# Nanobody mutations against a LuxR-type helix-turn-helix protein

The target is an HTH LuxR-type domain-containing protein from Slackia equolifaciens.

Target sequence: MPPNDNQQTRSEMDKTASPKDYVDVIGARSEILAEECGLSPREAEIVALIARGRTLKSISEELYISMNTVKTHVSHVYQKCDVHTREELIGLVENTKGV

Starting nanobody, numbered sequentially along the chain: QVQLVESGGGSVQAGGSLRLSCAASGQTSRLIIAGWFRQAPGKEREGVAALFAISGITYYADSVKGRFTVSLDNAKNTVYLQMNSLKPEDTALYYCAAIYLVRLGGRVEGLFDYWGQGTQVTVSA

Co-folded model of the target and the binder:
Amino acid sequence: MPPNDNQQTRSEMDKTASPKDYVDVIGARSEILAEECGLSPREAEIVALIARGRTLKSISEELYISMNTVKTHVSHVYQKCDVHTREELIGLVENTKGV
Amino acid sequence: QVQLVESGGGSVQAGGSLRLSCAASGQTSRLIIAGWFRQAPGKEREGVAALFAISGITYYADSVKGRFTVSLDNAKNTVYLQMNSLKPEDTALYYCAAIYLVRLGGRVEGLFDYWGQGTQVTVSA
Repeated sequence: MPPNDNQQTRSEMDKTASPKDYVDVIGARSEILAEECGLSPREAEIVALIARGRTLKSISEELYISMNTVKTHVSHVYQKCDVHTREELIGLVENTKGV
Repeated sequence: QVQLVESGGGSVQAGGSLRLSCAASGQTSRLIIAGWFRQAPGKEREGVAALFAISGITYYADSVKGRFTVSLDNAKNTVYLQMNSLKPEDTALYYCAAIYLVRLGGRVEGLFDYWGQGTQVTVSA
């Protein structure tokens, strides 16, 4: 069961119960994008945090890595996903289908 | 097609531990999300734990936080649920479920849900 901030829609769930109904949508879309772009586990974590609006500084603090390391991961994410800006990356996450 | 088979259920006294396994077999597909669910008699199925296969991020129901741990062994295509400090209210049929991303000709075809048949966990006072 995911945390209370993501509630399951009950009325249609008897045929559509799914693991994705118990996790947050942004996280699920970020995970799918990570597979589509061939991201590493750390890159996938960073994409999910970026998509939730976290700053690079807060990401470096949460993951216990340097700002330079975060920037390197972000550069690799941009390359793998063929985007150039934070806004383009977030747009890809929001447009990821299946969730 | 992916088939999910749970094992590791059984009977244990309150305070005990069990480890559930969910082995996946079948066609080449990419695991995206794995989860554990449970259903006690007369109750609706509820989510227990979930794991994102690529990032490794995990989620837990409040009722199991700190007692249960979900994990994935990619080499064995197996998802685990370690259940510690078990209580009688944990008694239920436990199911694993997973979402796989399926590709056809290199293109993403969609996400598909698979469920195991369930394994019984019984915790006596």

All structures and binding effects here come from computational prediction, not from experiments.

## CDR2 and the target's Glu31

The binder's Ser55 hydrogen-bonds to the target's Glu31 and rests against Ala44 and Glu45. What happens to predicted binding with Ser55Met?

Result: It falls sharply. No reliable pose emerges. Methionine lacks serine's hydroxyl and may be too long for this spot.

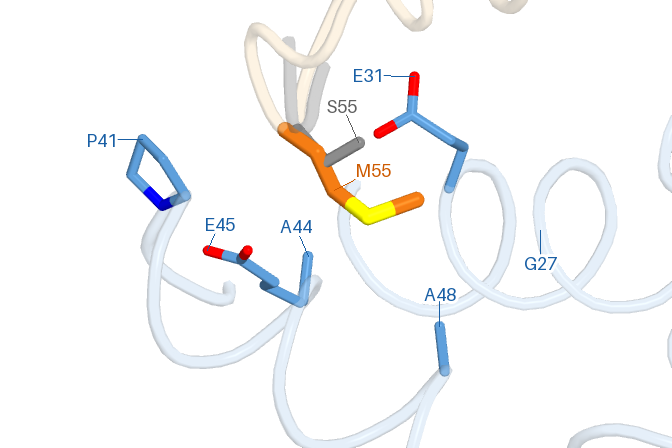
Ser55Met near the target's Glu31, Ala44 and Glu45, with the old side chain gray, the new one orange and target residues blue. Dashes in these pictures mark polar contacts in a single prediction; the text follows the consensus of the predictions, so the two can differ.

Next door, Ile54 lies against the target's Glu31, Ala34 and Glu35, with a backbone hydrogen bond to Glu31. Is Ile54Asn predicted to bind worse than the starting design?

Result: Yes, far worse. Its placement becomes uncertain. A polar amide probably cannot replace isoleucine's hydrophobic packing along the helix.

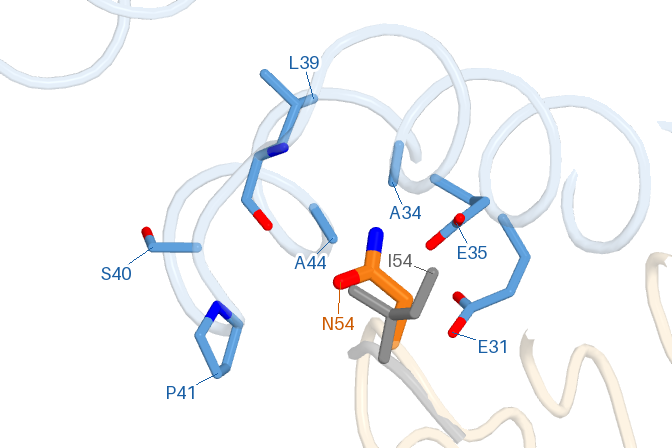
Ile54Asn laid onto the earlier pose, near the target's Glu31, Ala34 and Glu35.

Ser55Gly removes the serine side chain from beside the target's Glu31, Ala44 and Glu45. Is this a stronger or weaker predicted binder than the start?

Result: A much weaker one. Again there is no dependable pose. Methionine and glycine both lack the hydroxyl, suggesting that its hydrogen bond matters.

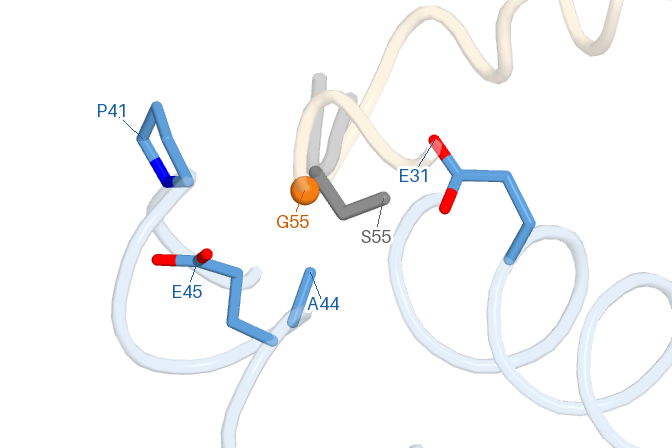
Ser55Gly laid onto the earlier pose, near the target's Glu31, Ala44 and Glu45.

Phe52 covers the target's Val23, Gly27, Ala28 and Glu31, while Ala97 in CDR3 touches its Pro19. Is Phe52Lys + Ala97Leu likely to make the binder stickier?

Result: No, likely far less sticky. The complex cannot be placed with confidence. Lysine may suit the largely nonpolar patch poorly, but either mutation could be responsible.

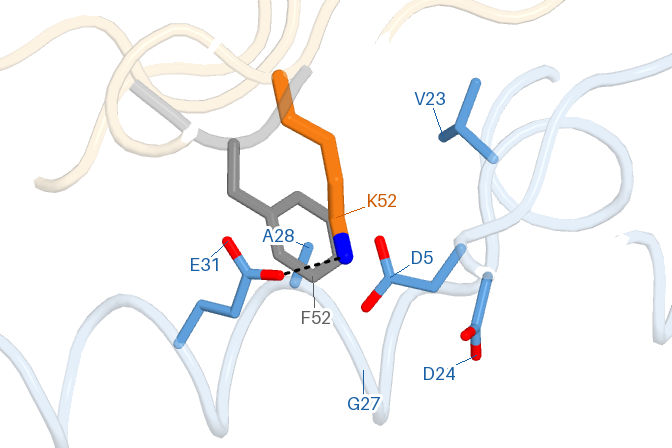
Phe52Lys near the target's Val23, Gly27, Ala28 and Glu31.

## CDR1 and the neighbouring CDR2

The binder's Ile33 touches the target's Lys20, while its Ala34 has no steady contact. Does Ile33Pro + Ala34Gly compromise predicted binding?

Result: Yes, severely. Neither new residue holds the target, the pose shifts, and the binder's Arg30 and Ile32 leave the target's Glu35. Proline restricts a backbone and glycine loosens it, so the pair may reshape CDR1.

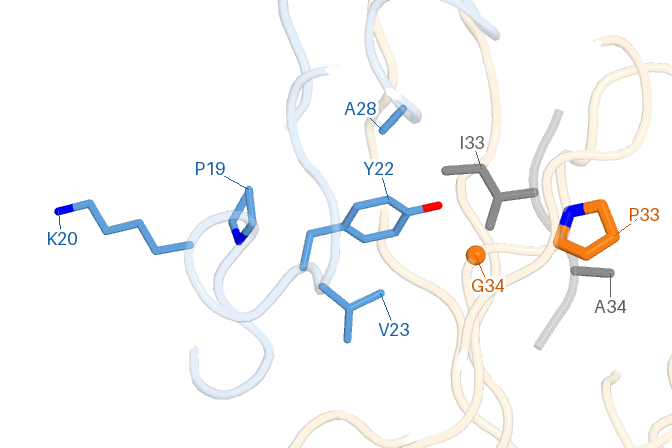
Ile33Pro + Ala34Gly near the target's Pro19, Lys20 and Val23.

Arg30 in CDR1 lies against the target's Glu35 and forms a salt bridge with it. What happens to predicted binding with Arg30Gly?

Result: It goes up, making this the best design so far. Gly30 only grazes Glu35, and Val108 loses the target's Glu36. However, the binder's Ile32 gains the target's Ile32, and Ile54 reaches the target's Ala44. Glycine may let the loops settle into packing worth more than the salt bridge.

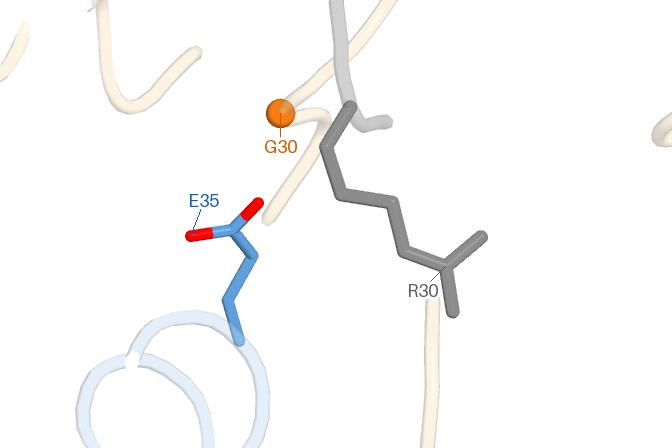
Arg30Gly beside the target's Glu35.

In CDR2, Ala50 brushes the target's Val23, and Ala53 makes a backbone hydrogen bond to its Glu31. Is Ala50Gly + Ala53Ile predicted to bind worse than the Arg30Gly design?

Result: Yes, worse. Ile53 keeps the bond, but Gly50 has no steady contact and the pose moves. The binder's Ile33 trades the target's Pro19 and Lys20 for Ala28, and its Ile32 leaves the target's Glu31. The altered side-chain sizes may disturb how the loops sit.

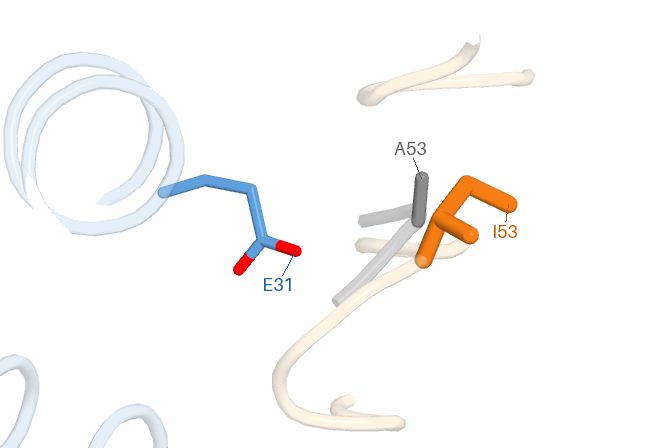
Ala53Ile beside the target's Glu31.

## CDR3 and the surface around the target's Pro19

Gly30 skims the target's Glu35, and Ala97 sits against its Pro19. Is Gly30Asn + Ala97Lys a stronger or weaker predicted binder than the best design so far?

Result: A much weaker one. Asn30 still hardly reaches Glu35. Lys97 forms a salt bridge with the target's Glu12 in a shifted pose, which also brings the binder's Asp113 near that like charge. Ile33 loses the target's Pro19 and Lys20, and the new bridge apparently cannot compensate.

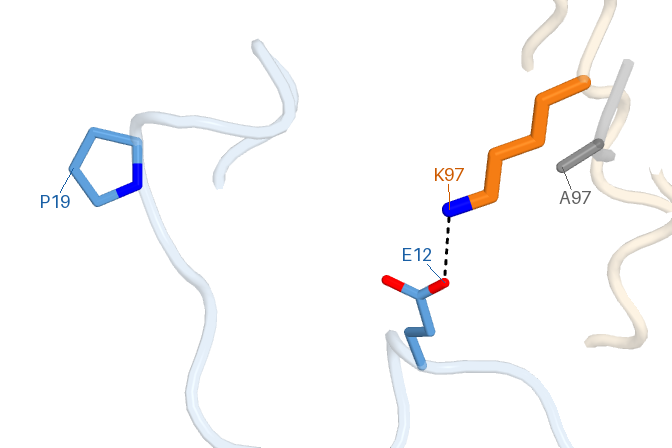
Ala97Lys with the target's Glu12 and Pro19.

Phe52Lys + Ala97Tyr replaces the ring over the target's Val23, Gly27, Ala28 and Glu31, along with the methyl against its Pro19. Is the binder likely to become stickier?

Result: No, likely far less sticky. No trustworthy pose is found. Both Lys52 designs also enlarge residue 97, so lost aromatic packing and crowding remain equally possible causes.

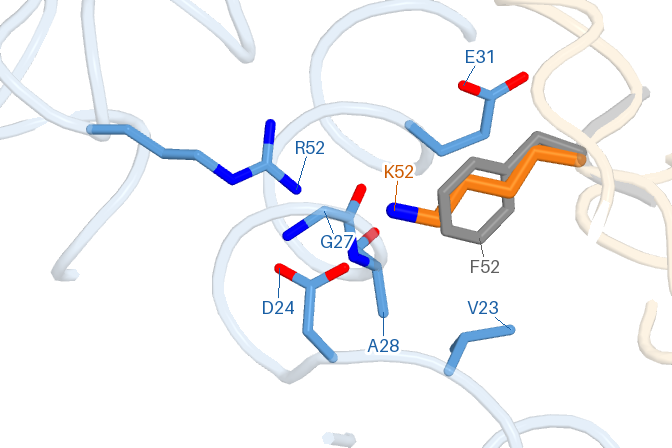
Phe52Lys laid onto the earlier pose, near the target's Val23, Gly27, Ala28 and Glu31.

Val102 in CDR3 makes no lasting contact with the target. Does Val102Thr compromise predicted binding?

Result: Yes, severely. Thr102 makes none either, yet the pose shifts: Ile33 leaves the target's Pro19 and Lys20, and the framework's Phe37 leaves its Ser18. Direct contacts do not explain this; valine may support the loop's shape.

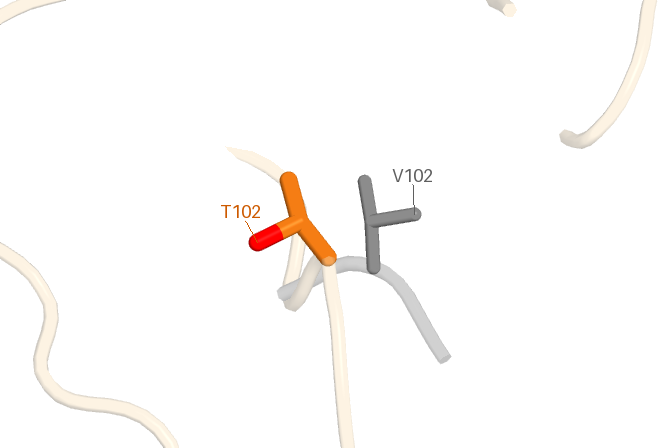
Val102Thr, with the old binder laid onto the new pose and no target residue close enough to draw.

Gly30Thr + Ala97Leu changes the glycine that grazes the target's Glu35 and the alanine against its Pro19. What happens to predicted binding?

Result: It drops steeply. Thr30 hydrogen-bonds to Glu35, and Leu97 still touches Pro19. Elsewhere, Ile33 loses the target's Lys20, Ile54 its Ala44, and Tyr59 a hydrogen bond to its Asp24. Added bulk at either site may unsettle the wider fit.

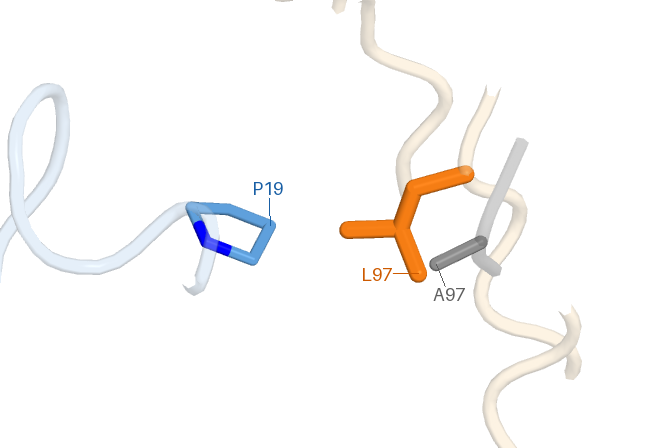
Ala97Leu beside the target's Pro19.

Ile33 rests on the target's Pro19 and Lys20, and Leu111 in CDR3 on the target's Ile32 and Gly98. Is Ile33Pro + Leu111Gly predicted to bind worse than the best design so far?

Result: Yes, far worse. The binder has no convincing placement. Two hydrophobic contacts are probably weakened at once, and their effects cannot be separated.

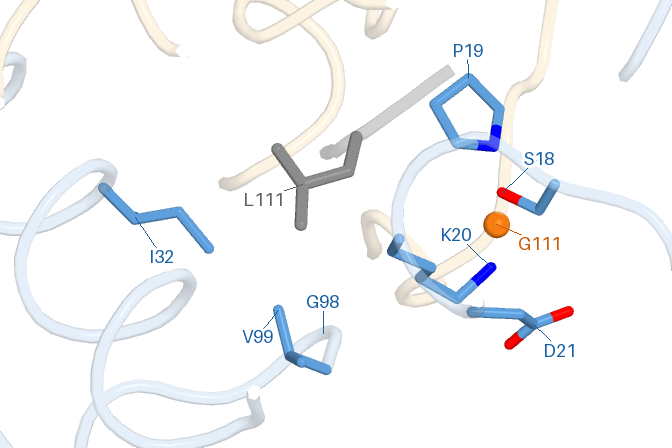
Leu111Gly laid onto the earlier pose, near the target's Ile32, Gly98 and Val99.

## The edges of the interface

Ile57 in CDR2 touches the target's Glu45, while Glu109 in CDR3 has no steady partner. Is Ile57Glu + Glu109Arg a stronger or weaker predicted binder than the Arg30Gly design?

Result: A stronger one, and both mutations are kept. Glu57 forms a salt bridge with the target's Arg52, and Tyr59 now hydrogen-bonds to that arginine instead of the target's Asp24. Ile33 gains the target's Val23. The charge pairing is a plausible cause, though Arg109, without any steady contact, could also contribute.

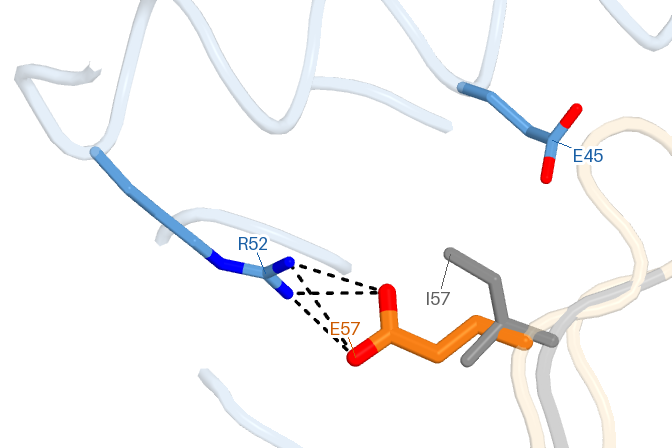
Ile57Glu with the target's Glu45 and Arg52.

Leu104 in CDR3 does not consistently touch the target. Is Leu104Ser likely to make this latest design stickier?

Result: No, likely much less sticky. Ser104 also stays clear, but the pose changes and Tyr59 stops packing against the target's Asp24. The contacts leave so large an effect unexplained; leucine may help organize CDR3.

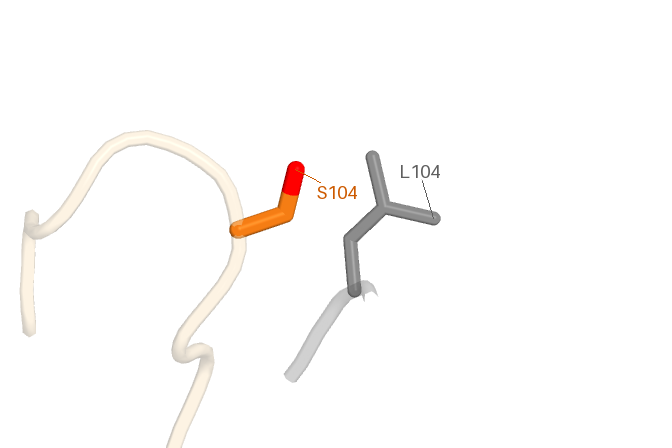
Leu104Ser, with the old binder laid onto the new pose and no target residue close enough to draw.

In CDR3, Arg103 now only brushes the target's Glu35 and Glu36, and Phe112 has no steady contact. Does Arg103Ala + Phe112Lys compromise predicted binding?

Result: No, it strengthens it, and both mutations are carried forward. Neither new residue engages the target, but Leu101 gains packing against the target's Ile32. A subtle adjustment of CDR3 may be responsible, with neither mutation separately creditable.

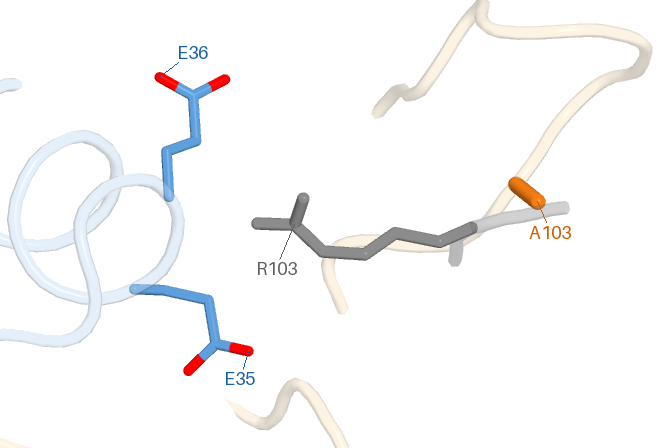
Arg103Ala near the target's Glu35 and Glu36.

Gly30 still makes only glancing contact with the target's Glu35. What happens to predicted binding when Gly30Leu is added to the best design so far?

Result: It falls sharply. Leu30 presses against Glu35, but the pose shifts. The binder's Ile32 loses the target's Ile32, and Ile54 loses the target's Ala44, the very contacts gained with glycine. A large side chain here appears to obstruct packing nearby.

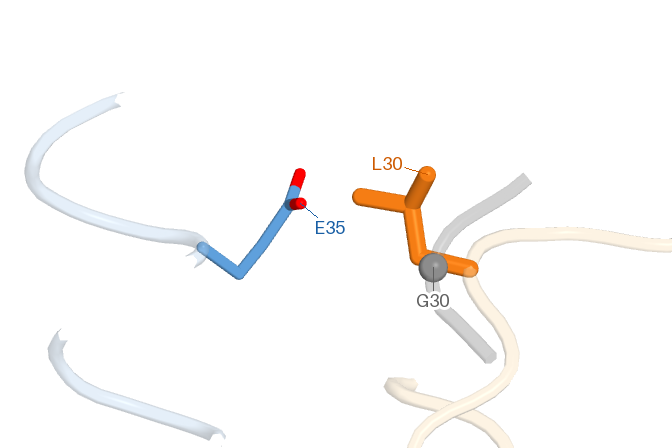
Gly30Leu beside the target's Glu35.

## What this target wants from a binder

The best design overall carries Arg30Gly + Ile57Glu + Arg103Ala + Glu109Arg + Phe112Lys. It is predicted to bind far better than the start, with a confidently modelled interface.

Final sequence: QVQLVESGGGSVQAGGSLRLSCAASGQTSGLIIAGWFRQAPGKEREGVAALFAISGETYYADSVKGRFTVSLDNAKNTVYLQMNSLKPEDTALYYCAAIYLVALGGRVRGLKDYWGQGTQVTVSA

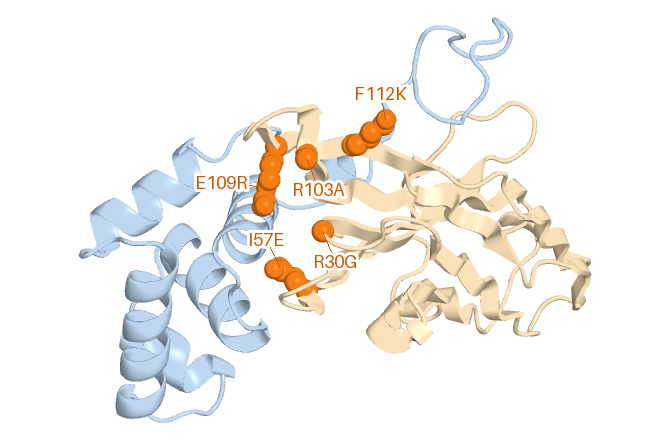
The final complex, with the target pale blue, the binder pale orange and side chains that differ from the start as orange spheres.

The predictions favor a CDR2 that grips the target's Glu31 through the backbone of residues 53 to 55 and the hydroxyl of Ser55, with hydrophobic Ile54 alongside. They also favor keeping nonpolar side chains over the target's Pro19 and Val23 (the binder's Ile33, Phe37, Phe52, Ala97 and Ile99) and against its Ile32 (the binder's Ile32, Leu101 and Leu111), although none of these was changed alone.

At the edges, the preferred design has glycine at binder position 30 and pairs Glu57 and Tyr59 with the target's Arg52. Val102 and Leu104 seem best kept hydrophobic despite lacking steady target contacts.

The predictions argue against bulk at position 30, polar replacements at 54, 102 and 104, and losing the serine at 55. Proline at 33, lysine at 52 and larger residues at 97 also fare poorly, though always alongside another mutation. A new salt bridge or hydrogen bond appears worthwhile only when the surrounding packing survives.